# A nanobody against a strand and helix of an archaeal KEOPS subunit

An arginine projects from the middle of the β-strand that, with a neighboring leucine-rich helix, forms this site. The target is a KEOPS complex subunit, or one domain of it, from an unclassified Candidatus Bathyarchaeota, and the binder is a 126-residue nanobody. All structures and binding outcomes here are computed, and none is measured.

Target: MAEARIRLTYEDEATARAVHEAISPDNYQAPEGIDVEAEREGAMLRIRVKTRRLRSLLPTLDDLLACVQAAERALEAVEGRKI

Starting binder: DVQLVESGGGLVQAGGSLRVSCAASGRSVSDYNNGWFRQAPGKEREFVAAIYMLGDSTYYADSVKGRFTISRDSAKNTVYLQMNSLKPEDTAVYYCAAGNTFVINGPIRVSDFDYWGQGTQVTVSS

Predicted complex (target, then binder):
């Protein structure tokens, strides 16, 4: 089992909350054998990723970051924010 | 788990160079993100440099960028910090760290690392 953590820091709590929602289990389904957990503390988001094999870790991180970037782009389009 | 021991600190004149080393045991340095932090008397421990696993991306504090280089040698299970063009304000205890947190945006912090060495003193005289 391989594990990595990701820490994202935003300018405000509202942005962090929106990104956290976008990667919640309701909006992001991890593939079988991959566990993704996310916690928010104010404007900071902490994500923990566990994969069965180390070689799966980097592709999983790439997929997750693409989802985060999509949420950030959607927020910028609606609210005009920079992140 | 991994144990980290720093070495190579000492006294050096301003403008000089010094390389500090961090020997790891228990696990390979390649299994972790590795970092260097430093702490001057009366100050909080601050980020200096990091090298991430799975791609060897490197990151530096603004105050050392262009002067310091982090690297690692998996065969020797050792992380290095090459410090060039040293200044008196670089005087500090330098700590090696290991962890598995990737910081995407924002500053790298002490809390991003889980394992720490004892530190090695670097003193830069003017």
């Amino acid at each position: 089992m391989a594990e990595a953590r990701i820490r994202l820091t935003y300018e405000d709590e509202a942005t962090a909350r929106a990104v956290h929602e976008a990667i919640s289990p309701d909006n992001y389904q991890a593939p079988e054998g991959i566990d993704v957990e996310a916690e928010r503390e104010g404007a900071m988001l902490r994500i923990r990723v566990k994969t069965r094999r180390l070689r799966s870790l980097l592709p999983t991180l790439d997929d997750l970051l693409a989802c985060v970037q999509a949420a950030e782009r959607a927020l910028e389009a609606v609210e005009g924010r920079k992140i | 788990d991994v144990q980290l021991v720093e070495s190579g600190g000492g006294l050096v004149q301003a403008g000089g160079s010094l390389r500090v080393s961090c020997a790891a045991s228990g696990r390979s340095v390649s299994d972790y993100n590795n970092g260097w932090f430093r702490q001057a008397p009366g100050k909080e421990r601050e980020f200096v440099a990091a090298i991430y696993m799975l791609g060897d991306s490197t990151y530096y504090a603004d105050s050392v960028k262009g002067r310091f280089t982090i690297s690692r040698d998996s065969a020797k299970n050792t992380v290095y910090l090459q410090m060039n063009s040293l200044k008196p304000e670089d005087t500090a205890v330098y700590y090696c760290a290991a962890g598995n947190t990737f910081v995407i945006n924002g500053p790298i912090r002490v809390s991003d690392f889980d394992y720490w060495g004892q530190g090695t003193q670097v003193t830069v005289s003017s």

Numbering is sequential along each chain, not by an antibody scheme. The binder's CDR3 pairs with the strand, crossing that arginine, target R7. Every mutation is in the binder, and each mutant is compared with the working design, the best so far.

## CDR3 along the strand

The predicted verdict on M53->N with F102->R is much weaker binding. M53, in CDR2, only grazes target L57, while F102 rests on target A4 and L61. The mutant has no reliable pose. A charge probably suits that nonpolar patch poorly, but the two mutations cannot be separated.

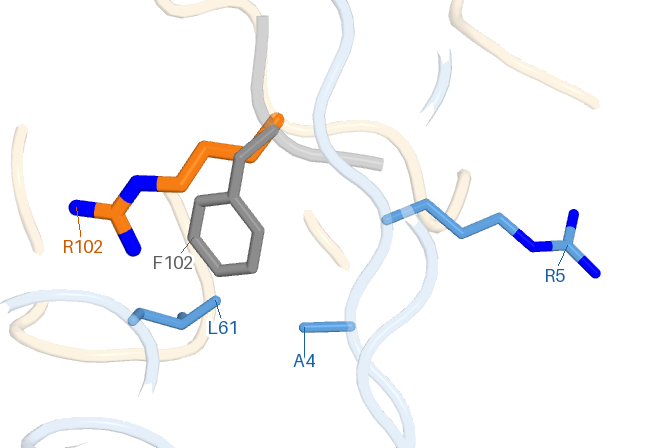
F102->R beside target A4, R5 and L61, with the old side chain gray, the new one orange and target residues blue. Only one of the repeated predictions is pictured each time, with dashes for its possible hydrogen bonds; a bond that most other predictions lack is treated as absent in the text.

When T101->N and N105->A enter the binder, predicted affinity falls sharply. T101 lies against target R5, and N105 hydrogen-bonds to the backbone of target T9. An alanine side chain cannot make that bond, though without a dependable pose the cause stays open.

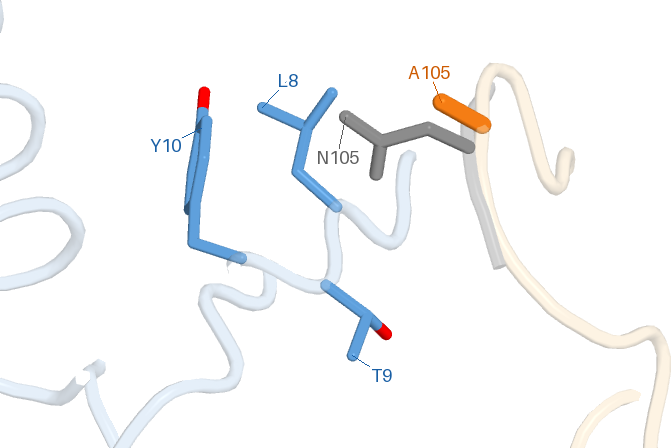
N105->A, laid onto the earlier design's pose, near target L8, T9 and Y10.

The mutant with F102->L and V103->I shows a large predicted loss. The original residues touch target A4 and L61, and target R7, respectively. Both replacements are hydrophobic, yet the complex is not modelled with confidence, suggesting that shape matters at one or both positions.

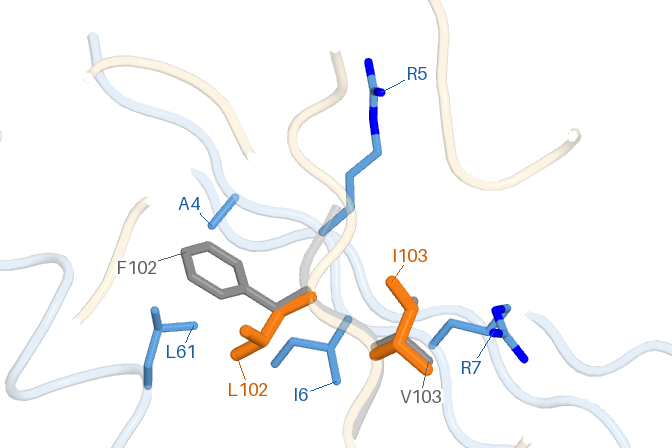
F102->L and V103->I with target A4, R5, I6, R7 and L61.

## Between strand and helix

For I104->W with R109->L, binding is predicted to improve greatly. I104 touches target I6, L8 and L65. The larger indole keeps these contacts and the backbone bond to target R7, and also reaches target L61 and L64. L109 packs against target R7, replacing a like charge that probably repelled it, and binder N105 gains contact with target Y10. Either mutation could contribute, and both enter the working design.

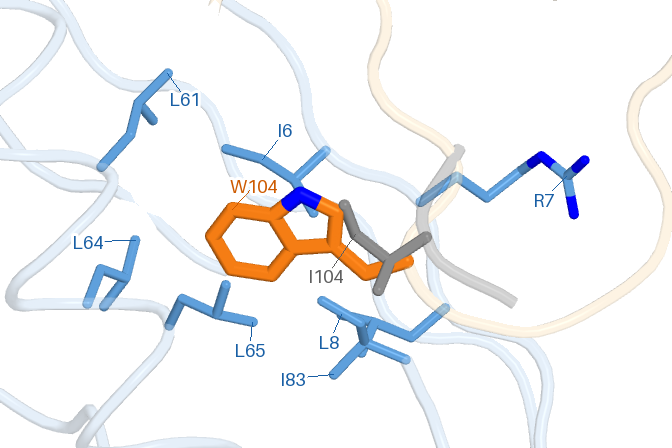
I104->W among target I6, R7, L8, L61, L64, L65 and I83.

With N100->I added, predicted affinity rises. Asparagine hydrogen-bonds to target R5 and the backbone of target E3. Isoleucine packs against both instead, keeping the backbone pairing with R5. Their side chains have nonpolar stems, which may reward packing more than hydrogen bonds that compete with water. I100 is carried forward.

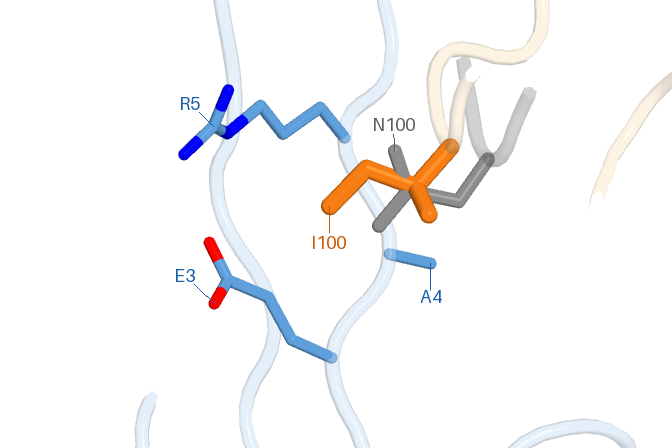
N100->I beside target E3, A4 and R5.

The reversion W104->I gives a large predicted loss. Contact with target L61 and L64 disappears, although binder I100 picks up target A4. Because L109 stays, this mutant isolates the tryptophan's value, which probably comes from filling the space between strand and helix.

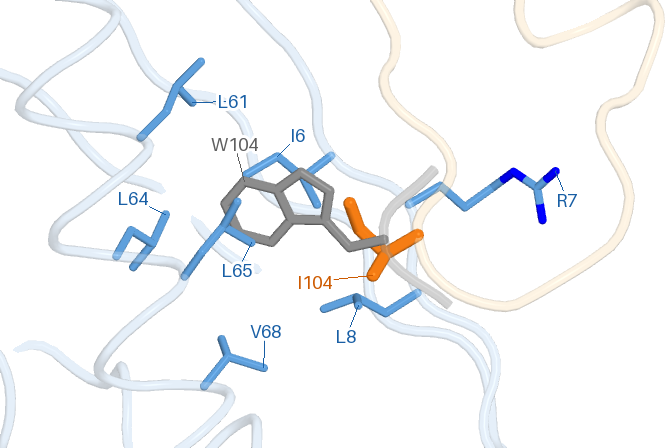
W104->I among target I6, R7, L8, L61, L64, L65 and V68.

## The strand's arginines and its two ends

Binding is computed to worsen with I100->T. Threonine hydrogen-bonds to target R5 but gives up isoleucine's packing on target E3 and R5. As with asparagine, a polar bond appears to be worth less here than nonpolar contact.

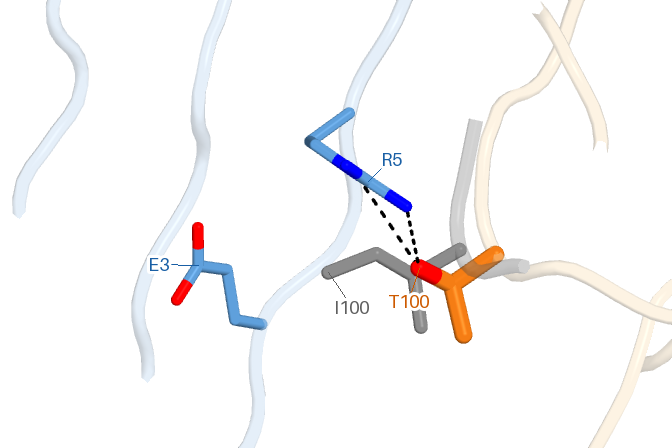
I100->T beside target E3 and R5.

When F102->M and D112->E go in together, predicted affinity drops steeply. Methionine keeps target L61 but loses target A4, while glutamate preserves the salt bridge to target R7. Binder M53 gains A4, but I100 leaves target E3 and L109 leaves R7. Packing seems to loosen, though neither mutation can be singled out.

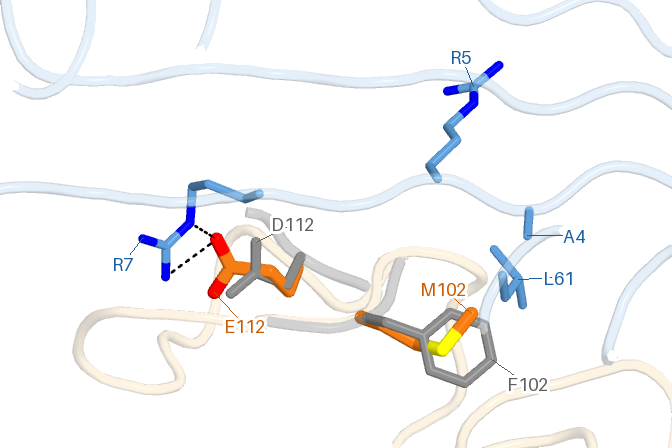
F102->M and D112->E with target A4, R5, R7 and L61.

The N105->K mutant yields a predicted gain. Lysine keeps asparagine's contacts with target L8 and Y10 and its backbone pairing with target T9. It trades the side-chain bond to T9 for packing there and a hydrogen bond to the backbone of target I83, the C-terminal residue. Its length probably makes both possible, and K105 joins the working design.

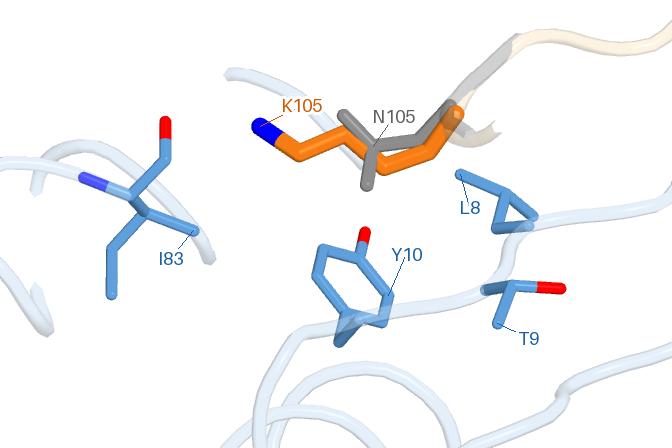
N105->K with target L8, T9, Y10 and I83.

The modelled verdict on I100->Y with F102->L is far poorer binding. The mutations replace side chains that pack on target E3 and R5, and on target A4 and L61, and no reliable pose results. Leucine at 102 again accompanies a loss, but again not alone.

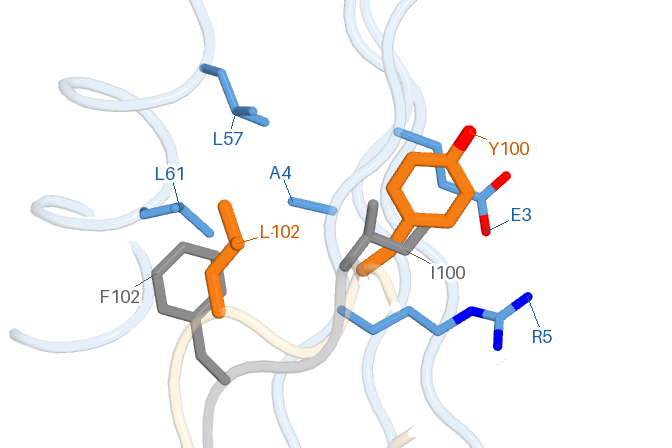
I100->Y and F102->L near target E3, A4, R5, L57 and L61.

With G106->W in the binder, expected affinity falls sharply. Glycine only brushes target T9, and tryptophan finds no stable partner. Binder K105 gains a salt bridge to target E72 but loses its pairing and packing with T9 and its bond to target I83. The loop may need glycine's small size or flexibility to hold K105 in place.

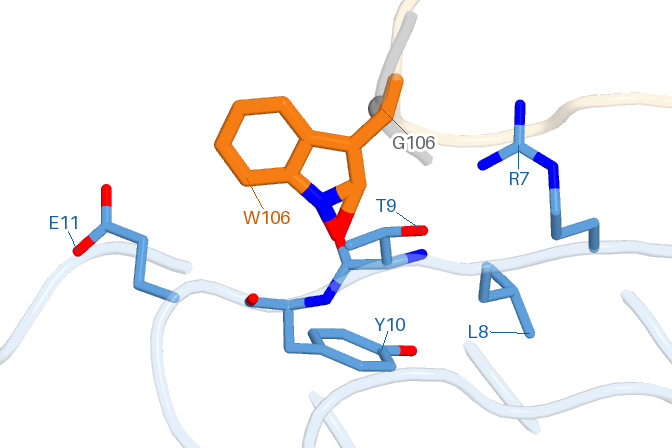
G106->W near target R7, L8, T9, Y10 and E11.

The D112->W mutant shows a large predicted loss. A bulky neutral ring replaces the aspartate that forms a salt bridge with target R7, and the binder's placement becomes uncertain. Lost charge pairing, crowding or both may be responsible.

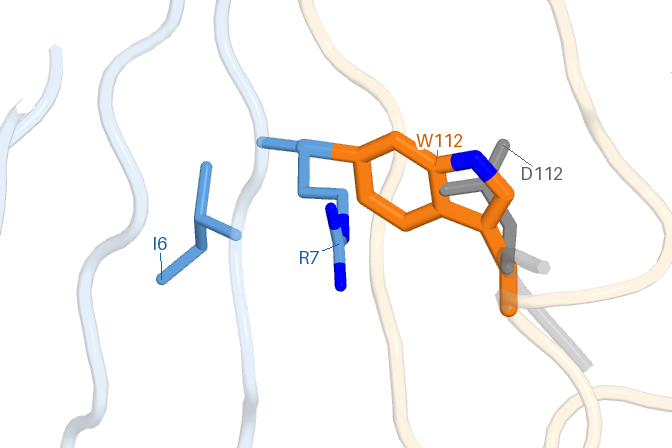
D112->W near target I6 and R7.

For V103->Y with K105->A, binding is predicted to be much worse. Tyrosine adds bulk where valine meets target R7, and alanine lacks lysine's reach to target Y10 and I83. No trustworthy pose is available to distinguish these effects.

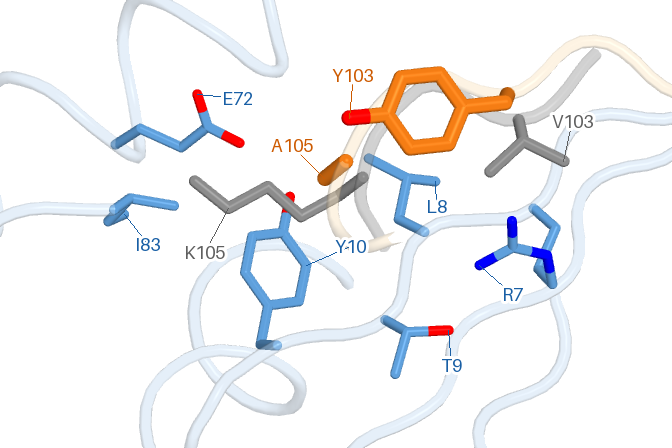
V103->Y and K105->A with target R7, L8, T9, Y10, E72 and I83.

## The core of the strand pairing

When F102->W and D112->S are combined, predicted affinity falls steeply. The ring facing target A4 and L61 grows, and the charge paired with target R7 disappears. The pose is unreliable, and either change could account for the loss.

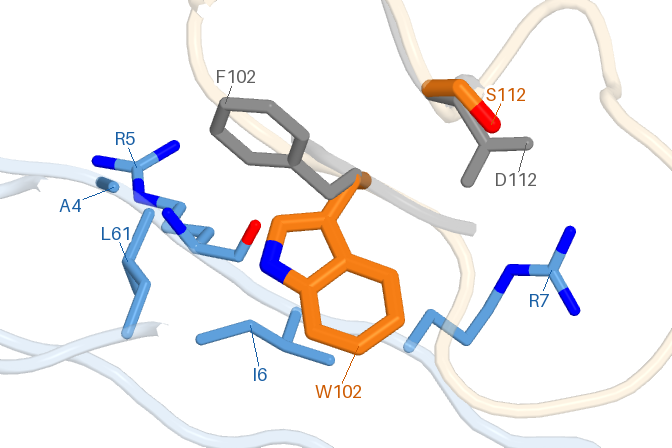
F102->W and D112->S, laid onto the earlier design's pose, near target A4, R5, I6, R7 and L61.

The single mutant F102->D gives a large predicted loss. Backbone bonds to target R5 and R7 survive, but packing on target A4 and L61 does not. Binder I100 also loses target E3, and K105 its packing on target T9. Backbone pairing apparently cannot compensate for a short, charged side chain on this nonpolar patch.

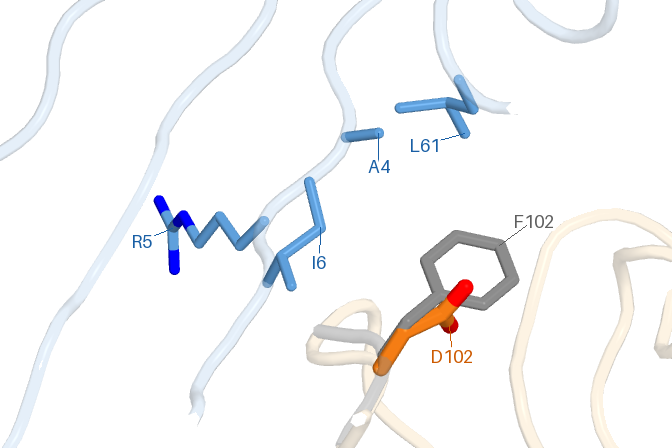
F102->D near target A4, R5, I6 and L61.

Binding is computed to worsen greatly with W104->P. Proline touches target I6 and L8 but loses the helix residues L61, L64 and L65. It has no amide hydrogen, and the backbone bond to target R7 goes too. Binder K105 stops packing on target L8 and T9, suggesting that the disruption spreads.

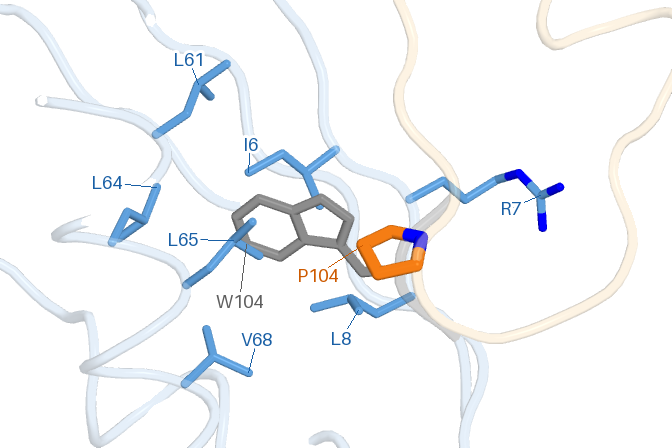
W104->P among target I6, R7, L8, L61, L64, L65 and V68.

With T101->A, predicted affinity drops sharply. Alanine only skims target R5, where threonine packs, while binder K105 loses packing on target T9 and L109 on target R7. The direct change seems small for such an effect, so threonine's β-branching may also help keep CDR3 extended.

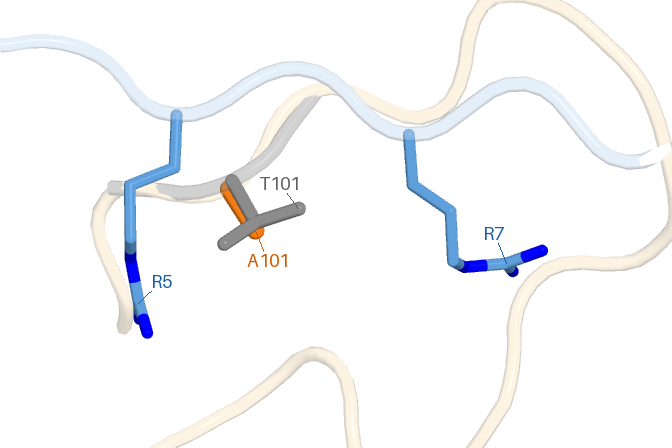
T101->A beside target R5 and R7.

The F102->P mutant shows a large predicted loss. Proline removes both the ring that meets target A4 and L61 and an amide hydrogen in the stretch paired with target R5 and R7. Either could explain why no credible pose emerges.

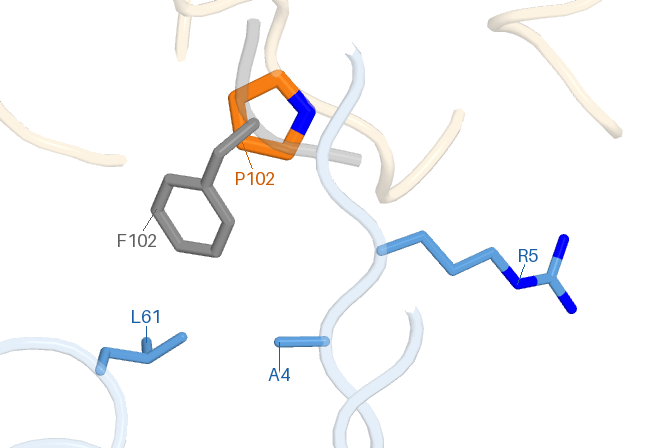
F102->P near target A4, R5 and L61.

The predicted verdict on I100->W is weaker binding. Tryptophan keeps the backbone bond to target R5 but not isoleucine's packing on target E3 and R5, and binder K105 loses packing on target T9. Fit, rather than hydrophobic bulk, appears to matter here.

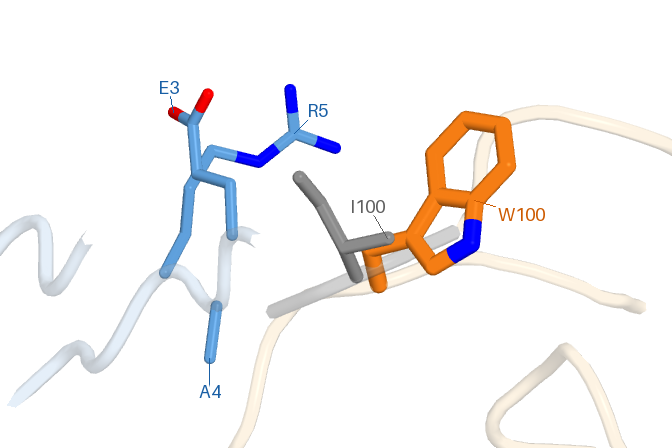
I100->W near target E3, A4 and R5.

## The assembled interface

The best design carries N100->I, I104->W, N105->K and R109->L. It is predicted to bind far better than the starting design, with a confidently modelled interface.

Final binder: DVQLVESGGGLVQAGGSLRVSCAASGRSVSDYNNGWFRQAPGKEREFVAAIYMLGDSTYYADSVKGRFTISRDSAKNTVYLQMNSLKPEDTAVYYCAAGITFVWKGPILVSDFDYWGQGTQVTVSS

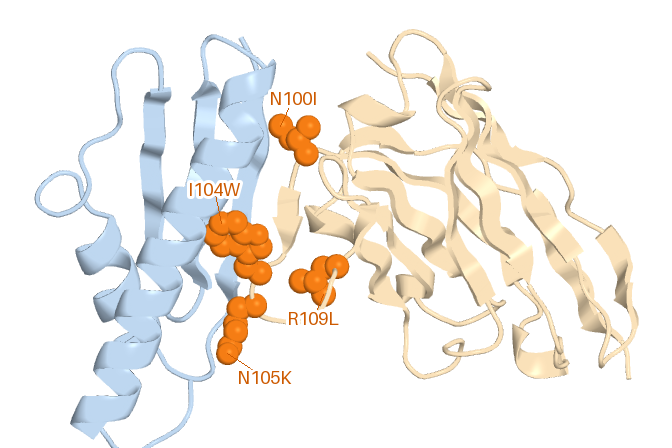
The whole final complex, with the target pale blue, the binder pale orange and side chains that differ from the start as orange spheres.

## What the target wants

The predictions favor a CDR3 that pairs with the target backbone at R5, R7 and T9 and turns large hydrophobic side chains toward the helix. Binder W104 spans target I6, L8, L61, L64 and L65, and binder F102 covers target A4 and L61. No mutant that replaces either of these rings is predicted to do as well.

At the ends of the pairing, the models prefer isoleucine at binder position 100, against target E3 and R5, and lysine at 105, reaching target I83. Threonine at 101 and glycine at 106 are worth keeping. Target R7 is met by acidic D112 and nonpolar V103 and L109, although the last two are never varied alone. Binder D114, paired with target R5, and binder L54, against target L57 and L58, remain untested.

The predictions argue against proline at 102 or 104, a negative charge at 102, a smaller side chain at 101 or 104, small polar residues at 100, and tryptophan at 100, 106 or 112.